Engineer: This site on the PH domain of human Rho guanine nucleotide exchange factor 16 mixes exposed hydrophobic side chains with glutamates, glutamines and arginines. An antibody Fv has to cover the greasy patches without leaving buried polar groups unpaired.

The target is: WLLKRGELFLVEETGLFRKIASRPTCYLFLFNDVLVVTKKKSEESYMVQDYAQMNHIQVEKIEPSELPLPGGGNRSSSVPHPFQVTLLRNSEGRQEQLLLSSDSASDRARWIVALTHSER

The starting Fv is: VH: QVQLVQSGAEVKKPGASVKVSCKASGYTFTHYIMHWVRQAPGQGLEWMGYINPKYDAPSYHQNFKDRVTMTRDTSISTAYMELSRLRSDDTAVYYCARVINRFPMHAKLDIWGQGTTVTVSS VL: DIVMSQSPSSLSASVGDRVTITCKSSQSIESAIYDENLLAWYQQKPGKSPKLLIYWASALQSGVPDRFSGSGSGTDFTLTISSLQPEDFATYYCQQSRDDYTFGQGTKLEIK

Computed backbone of the complex, before any changes:
Amino acid sequence: WLLKRGELFLVEETGLFRKIASRPTCYLFLFNDVLVVTKKKSEESYMVQDYAQMNHIQVEKIEPSELPLPGGGNRSSSVPHPFQVTLLRNSEGRQEQLLLSSDSASDRARWIVALTHSER
Amino acid sequence: QVQLVQSGAEVKKPGASVKVSCKASGYTFTHYIMHWVRQAPGQGLEWMGYINPKYDAPSYHQNFKDRVTMTRDTSISTAYMELSRLRSDDTAVYYCARVINRFPMHAKLDIWGQGTTVTVSS
Amino acid sequence: DIVMSQSPSSLSASVGDRVTITCKSSQSIESAIYDENLLAWYQQKPGKSPKLLIYWASALQSGVPDRFSGSGSGTDFTLTISSLQPEDFATYYCQQSRDDYTFGQGTKLEIK
């Protein structure tokens, strides 16, 4: 059954988006046993990009100072409320990392709690 | 400052095993995934697999899956690759190389070890 | 496995020339999540470890001269050296990281 859903911003390595469009996003659906990573196409349409069983999910809070930047700048310090979700075994049996950004510290905290309290 | 230092050259007989070490310095070891890549004499680069040192989580190329073991010791910032049941065509230079563990797996092996020559001869 | 095919296998050029090396993948190497091409270019000189030049098909690694550039998308990619220098004599490899991190067979660049 569904525990949480929502849109999150993707963080790129440079801290800048390579395209002139808006910041890239993904839309998560967290169930009790699986996390599904999607791209939102419309209010009623989501394209599945990846998924993993919750026993293969790790989540960690990221301090902006921990983010690597090309050129050694402080661009990662402008990323609001970062956290990382690691899929230890994704839909294709590989490891994948998602570096995500929340609108608020409280929203980040709720995601981290939800991702760490699922049945494993 | 950032560097990967590998163990020295090895000469082995067919059927033996070899364990190559890769010691990291100048960065937080668990923030980077460690890859292993080999190169036979006069040949191109061949990807073998990686280990995520934070979670002790390896992944192997199908060609090596039954003969390779990748491990790490976070207390000394060292990754290991062990290849068993060696054949003469395993003669190669074996490299370790790192990639940041913050994004989808992408080709950005920015720091490489110096390489370890493994010679397998009867 | 995603097969990476480089062209040409070897190339001779003079200092100051514009050089183009191509790399073709057997299938798309785009990341659907990031909308980026998961391709890198490496330079390797004899007896040395590979050196990263380009990642995400077109992003220049820190410390790499801006005469190196990468382009392409989907399955067709190019590395361009705009004005060849004597130190650019090396073998060049592309690598995909969409699945199993496979390398191209290499392109040996020789100075005429």

Analyst: None of these antibodies has been made or assayed, so every structure and outcome is a prediction. H: and L: mark the heavy and light chains, and unprefixed residues are the target's. Numbering runs sequentially along each chain rather than by an antibody scheme. Each trial is built on and compared with the best design so far, the reference.

Engineer: What does H:N101L + L:A32K do?

Analyst: H:N101, in CDR-H3, makes a backbone hydrogen bond to Q84, and L:A32, in CDR-L1, grazes K39 and Q49. The pair is predicted to impair binding. The leucine rests on P68 and the lysine pairs with E92, but CDR-H2 loses hydrogen bonds to Q95 and E60, which may outweigh those gains.

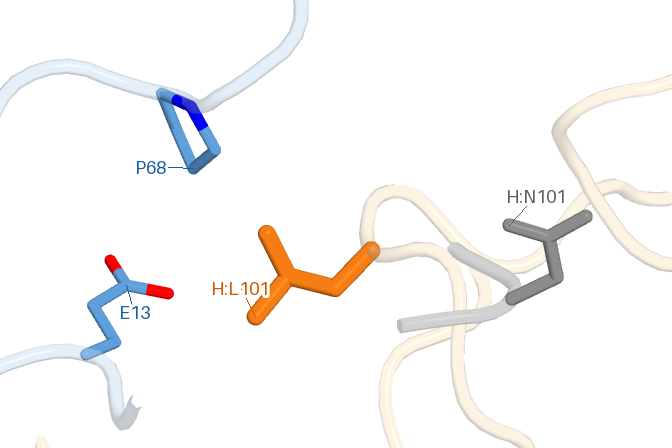
H:N101L near E13 and P68, with the old binder overlaid on the new pose, the old side chain gray, the new one orange and target residues blue. In every panel, a dashed line is a polar contact in that particular model; the text follows the consensus of the predictions, so the two can differ.

Engineer: And H:P58T + L:I33Y?

Analyst: H:P58, in CDR-H2, brushes Q95, while L:I33, in CDR-L1, lies against L10, Q49 and L98. This is a poorer predicted binder. The tyrosine hydrogen-bonds to D50, but the threonine has no lasting contact, the pose shifts, and CDR-H2 again loses bonds to E60 and Q95. Proline restricts the backbone, so removing it may loosen that loop.

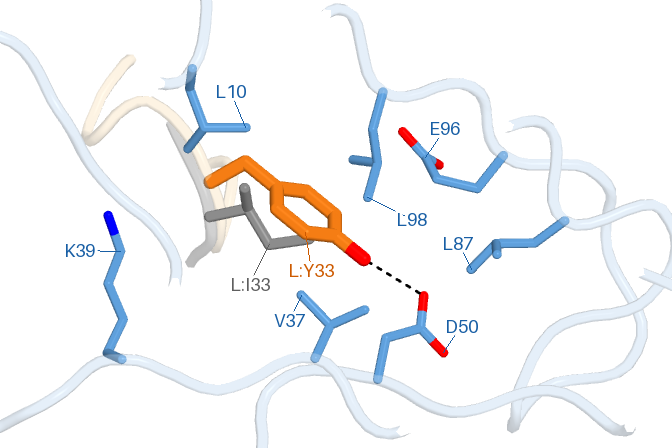
L:I33Y among L10, V37, D50, E96 and L98.

Engineer: How about L:A32L + L:E36K?

Analyst: L:A32 skims K39 and Q49, and L:E36, in the same loop, forms a salt bridge with R18 but sits near the like-charged E12. Predicted binding is essentially unchanged. Both new side chains make only glancing contact. Reversing the charge removes an attraction and a repulsion together, and these may cancel.

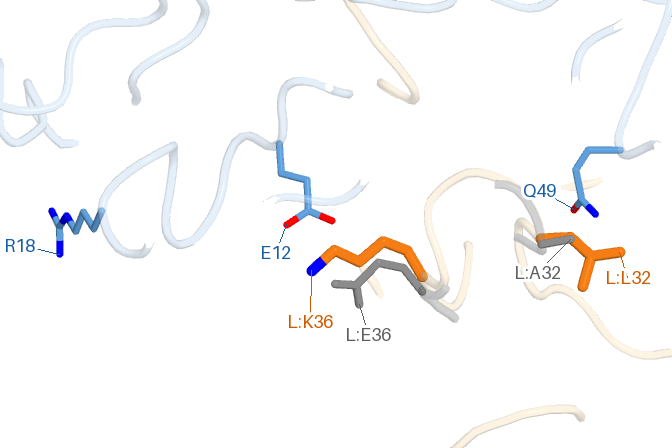
L:E36K and L:A32L with E12, R18 and Q49.

Engineer: What happens with H:Y55S + H:K108S?

Analyst: H:Y55, in CDR-H2, covers Q58, T86 and L88 and hydrogen-bonds to E60, while H:K108, in CDR-H3, pairs with E13. These mutations are predicted to impair binding. Neither serine holds a contact, and the Fv moves, losing interactions with Q95. Serine is probably too small to replace a ring lying across the target's strands, though the two losses are not separated.

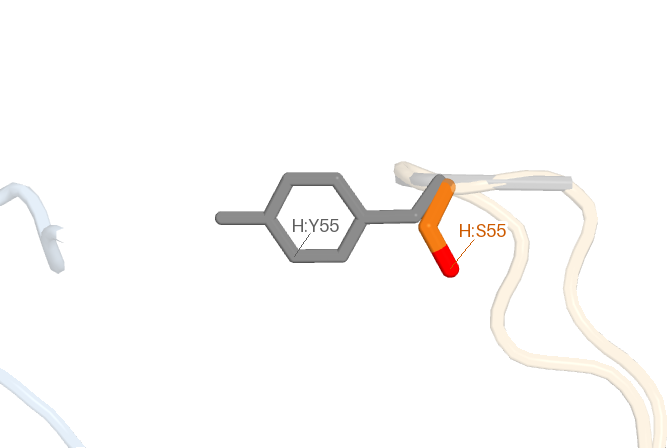
H:Y55S, with the old binder overlaid on the new pose and no target residue near enough to draw.

Engineer: What about L:A32T + L:A59E?

Analyst: Both alanines are marginal, L:A32 beside K39 and Q49, and L:A59, in CDR-L2, beside R18. The variant is a comparable predicted binder, so the start remains the reference. The threonine hydrogen-bonds to Q49 and the glutamate leans on F17, but lost heavy-chain bonds to E60 and Q84 may offset them.

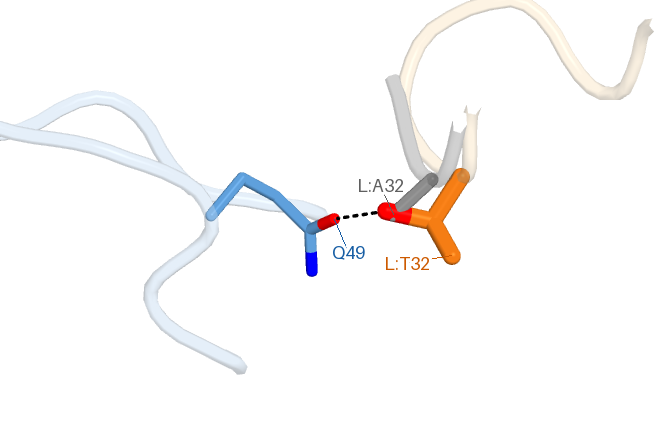
L:A32T beside Q49.

Engineer: And L:I33Y + L:A59N?

Analyst: The isoleucine contacts L10, Q49 and L98, and the alanine just reaches R18. This is a better predicted binder and becomes the reference. The tyrosine keeps L10 and L98, extends to E96 and hydrogen-bonds to D50, while the asparagine meets L16. A ring tipped with a hydroxyl plausibly suits a hydrophobic patch with an acidic rim. Still, the same tyrosine fares worse alongside H:P58T, so the accompanying mutation matters.

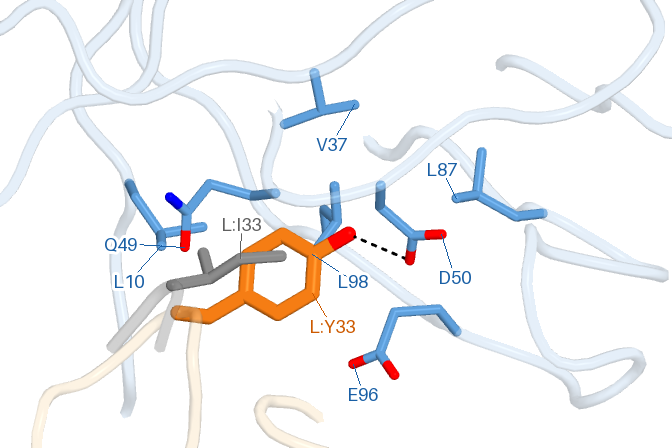
L:I33Y among L10, V37, Q49, D50, E96 and L98.

Engineer: From there, what does H:V99G + H:H106T do?

Analyst: Both are in CDR-H3. H:V99 has no persistent target contact, whereas H:H106 hydrogen-bonds to E96 and the backbone of Q95. The pair is predicted to impair binding severely, and no reliable placement emerges from which to read contacts. Glycine may slacken the base of the loop, or threonine may fall short of the histidine's partners.

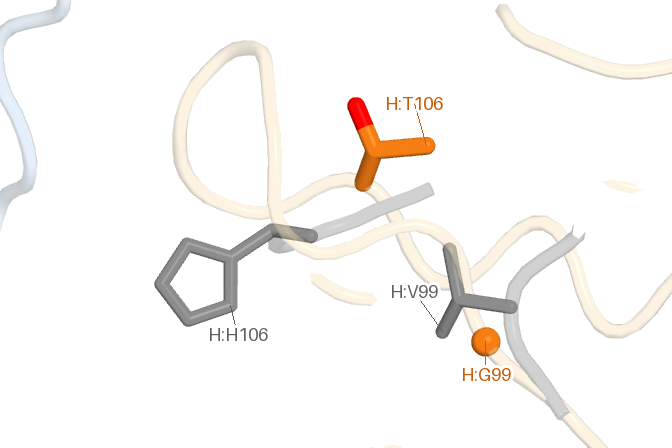
H:H106T and H:V99G, with the old binder overlaid on the new pose and no target residue within drawing range.

Engineer: How does H:M105H + L:N59Q fare?

Analyst: H:M105, in CDR-H3, lies along Q95, E96 and Q97, and L:N59 touches L16. The result is a poorer predicted binder. In a shifted pose, the histidine only brushes E13 and the glutamine T14, while H:R102 loses its bonds to Q84 and Q97. Flexible methionine may follow that stretch of the target better than a polar ring does.

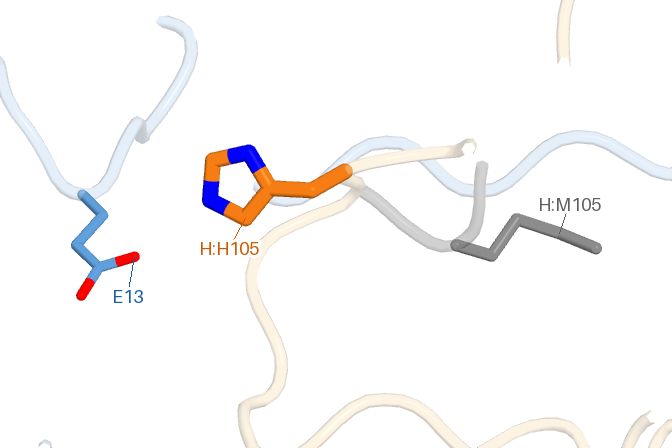
H:M105H near E13, with the old binder overlaid on the new pose.

Engineer: And H:Y50N + L:D99K?

Analyst: H:Y50, in CDR-H2, rests against Q95, and L:D99, in CDR-L3, forms a salt bridge with R94. This is a far poorer predicted binder. The lysine finds E92 and still lies against R94, but the asparagine holds nothing and the pose changes. Losing the aromatic support for Q95 could be responsible, as could placing a positive charge beside R94.

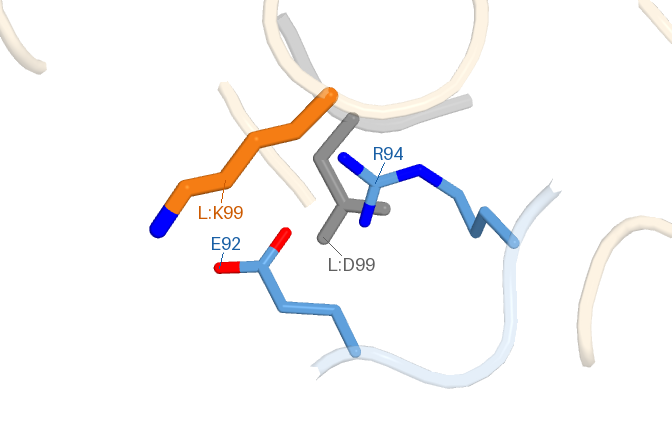
L:D99K with E92 and R94.

Engineer: What about L:N37Y + L:D99S?

Analyst: L:N37, in CDR-L1, has no regular partner on the target, and L:D99 pairs with R94. Predicted binding stays about level, and the reference stands. The tyrosine finds no partner either, and the serine hardly reaches R94, which gains a hydrogen bond from H:H106. The salt bridge therefore looks replaceable.

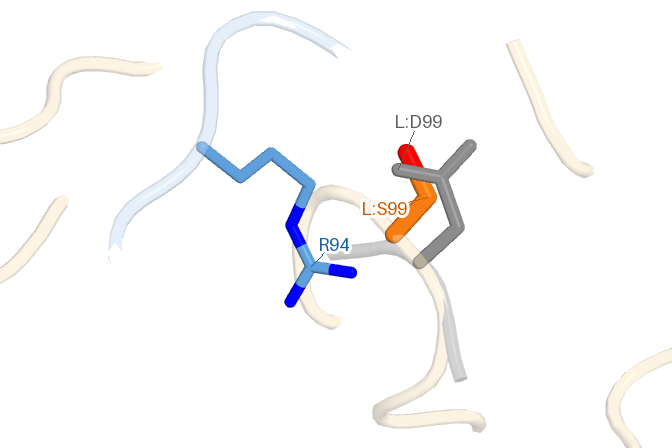
L:D99S beside R94.

Engineer: And H:H31R + L:D99W?

Analyst: H:H31, in CDR-H1, lightly touches E66 and Q97, while L:D99 has its bridge to R94. There is no clear change in predicted binding, so neither mutation is kept. The arginine pairs with E60 and E66, and the tryptophan lies against R94 with a backbone hydrogen bond. Exposed salt bridges may only just repay the cost of shedding water, and CDR-L1 also loses some contact with L10 and E12.

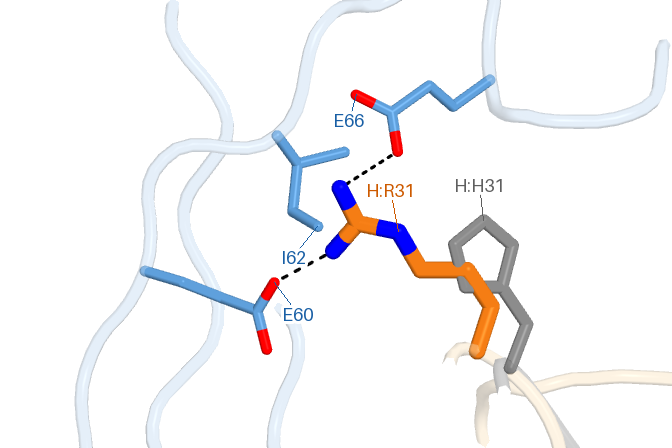
H:H31R with E60, I62 and E66.

Engineer: What comes of H:F103L + H:M105Q?

Analyst: H:F103, in CDR-H3, nestles among E13, L67, Q84, Q97, L98 and L99, and H:M105 follows Q95 through Q97. The combination is predicted to impair binding. The pose shifts, leaving the leucine against E12, E13 and P68 and the glutamine scarcely engaged. Both positions leave the strand around Q97, which suggests that it favors large, nonpolar side chains.

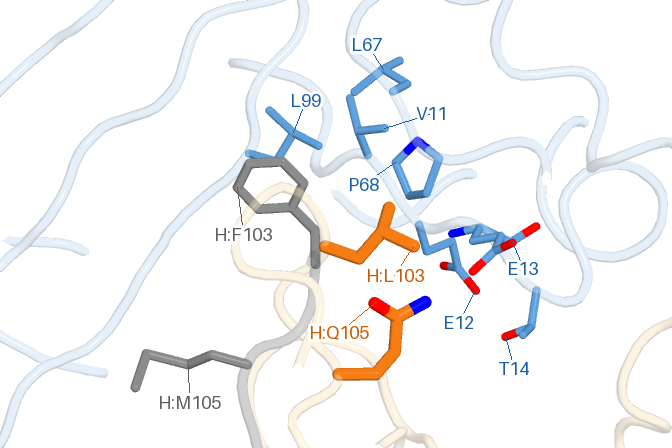
H:F103L and H:M105Q with E12, E13, T14, L67, P68 and L99.

Engineer: How about H:R102T + L:Y34F?

Analyst: H:R102, in CDR-H3, pairs with E66, hydrogen-bonds to Q84 and makes backbone bonds to E13 and Q97. L:Y34, in CDR-L1, sits on L10 and E12. The variant is a much poorer predicted binder, with a placement too uncertain to interpret. Losing the arginine's charge and reach seems the likelier cause, since phenylalanine preserves the ring, but the missing hydroxyl cannot be excluded.

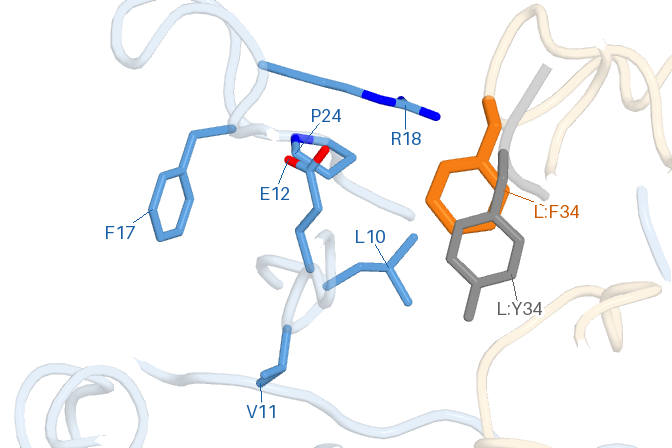
L:Y34F with L10, V11, E12, F17, R18 and P24.

Engineer: And H:K108G + L:D99S?

Analyst: In this reference H:K108 merely grazes T14, and L:D99 pairs with R94. These mutations are predicted to improve binding slightly, and both enter the reference. The glycine has no stable contact and the serine very little, yet R94 gains packing from H:H106 and a backbone bond from L:S97. Smaller residues may let their neighbors settle. The serine's earlier neutral result hints that the glycine contributes.

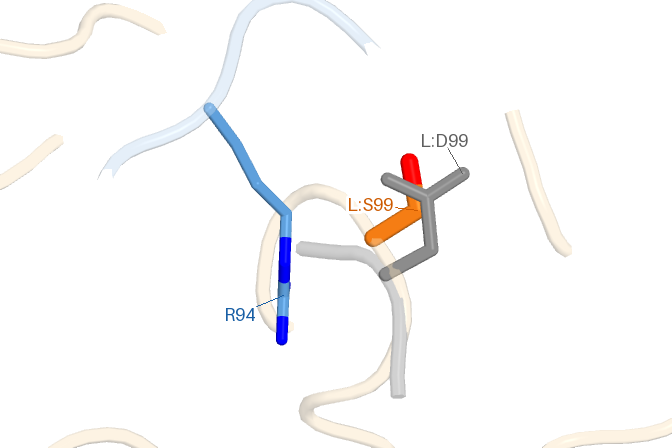
L:D99S next to R94.

Engineer: What does H:P58T + L:A32I do?

Analyst: The proline brushes Q95 and the alanine Q49. Predicted binding is much the same, and the reference holds. The threonine stays marginal, while the isoleucine meets D50 and makes a backbone hydrogen bond to Q49. The contacts do not explain why these additions bring no benefit.

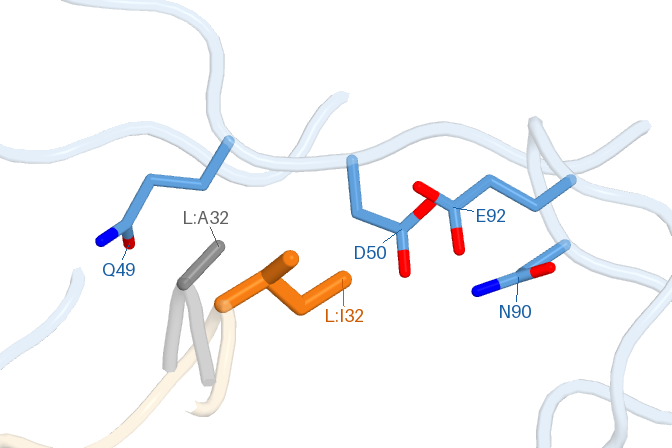
L:A32I with Q49, D50, N90 and E92.

Engineer: And H:P58T + H:P104I?

Analyst: Both prolines make only faint contact, H:P58 with Q95, and H:P104, in CDR-H3, with E12 and E13. This is a similar predicted binder and is not carried forward. The isoleucine reaches the hydrophobic L16 and F17, but H:Y55 loses hydrogen bonds to E60 and T86. A gain in one loop may balance a cost in the other.

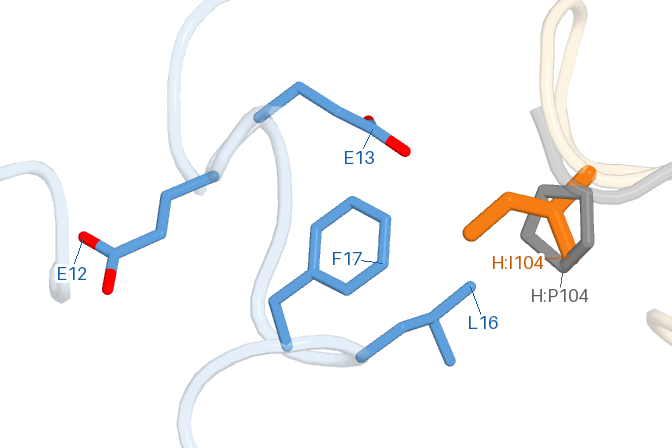
H:P104I with E12, E13, L16 and F17.

Engineer: What about H:H106Y + L:Y34T?

Analyst: H:H106 lies against R94 and bonds to the backbone of Q95, while L:Y34 covers L10 and E12. The pair is predicted to impair binding. The new tyrosine retains the histidine's contacts and adds packing, whereas the threonine gives up L10 and only skims E12. That points toward the lost light-chain ring, without isolating it.

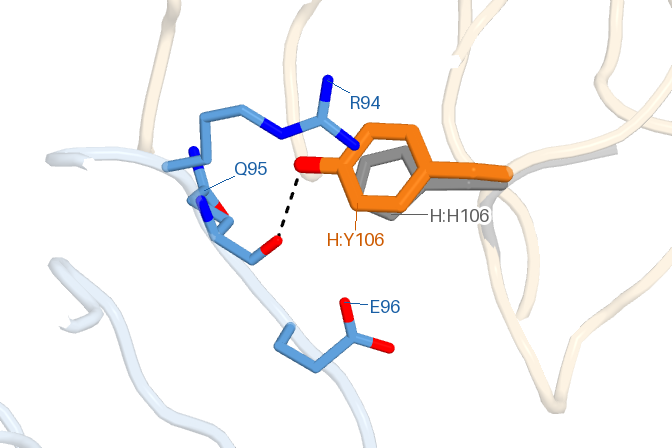
H:H106Y with R94, Q95 and E96.

Engineer: And H:P104I + L:A32I?

Analyst: The proline is at the edge of E12 and E13, and the alanine at the edge of Q49. This is a better predicted binder and becomes the reference. H:I104 covers T14, L16 and F17, and L:I32 rests on Q49 with a backbone hydrogen bond. Burying more nonpolar surface probably helps. Each isoleucine gives no net gain when paired with H:P58T, so either that mutation masks their benefit or they are needed together.

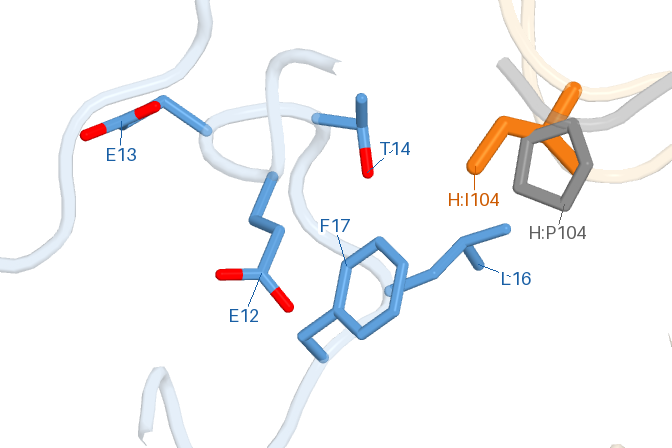
H:P104I with E12, E13, T14, L16 and F17.

Engineer: Which design is best overall?

Analyst: That one, a far better predicted binder than the start, with a confidently modelled interface. It carries H:P104I + H:K108G + L:A32I + L:I33Y + L:A59N + L:D99S.

Its sequence is: VH: QVQLVQSGAEVKKPGASVKVSCKASGYTFTHYIMHWVRQAPGQGLEWMGYINPKYDAPSYHQNFKDRVTMTRDTSISTAYMELSRLRSDDTAVYYCARVINRFIMHAGLDIWGQGTTVTVSS VL: DIVMSQSPSSLSASVGDRVTITCKSSQSIESIYYDENLLAWYQQKPGKSPKLLIYWASNLQSGVPDRFSGSGSGTDFTLTISSLQPEDFATYYCQQSRSDYTFGQGTKLEIK

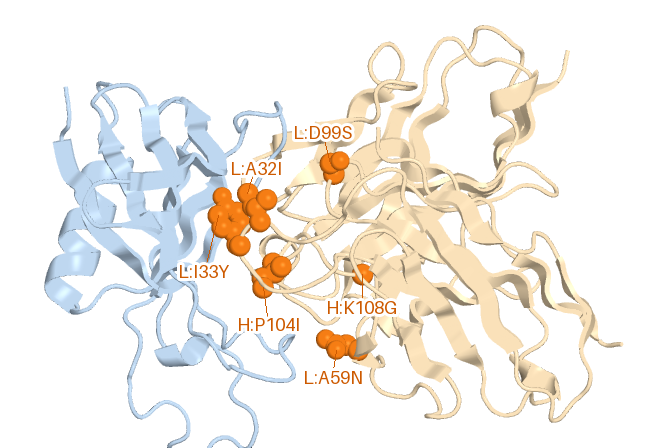
The whole final complex, with the target pale blue, the binder pale orange and side chains that differ from the start as orange spheres.

Engineer: So what does this target want from a binder?

Analyst: The predictions favor a CDR-H3 that combines a positive charge with a hydrophobic run: arginine at H:102 for E60 and E66, phenylalanine at H:103 for I62, L67 and L99, isoleucine at H:104 for L16 and F17, and methionine at H:105 along Q95 and E96. Histidine at H:106 adds a hydrogen bond to E96.

Around that core they favor aromatic rings, with H:Y50 on Q95, H:Y55 across Q58, T86 and L88, and L:Y33 and L:Y34 over the L10 patch, beside an isoleucine at L:32 for Q49. At the rim, L:R98 and L:D100 complement E92 and R94, while H:108 and L:99 can be small and uncharged.

Because the mutations come in pairs, each individual preference is an inference. With that limit, the predictions argue against shrinking the contacting aromatics, replacing H:R102 or H:M105, trimming H:V99 and H:H106 together, or counting on extra peripheral salt bridges. They favor keeping the central polar contacts and extending nonpolar coverage around them.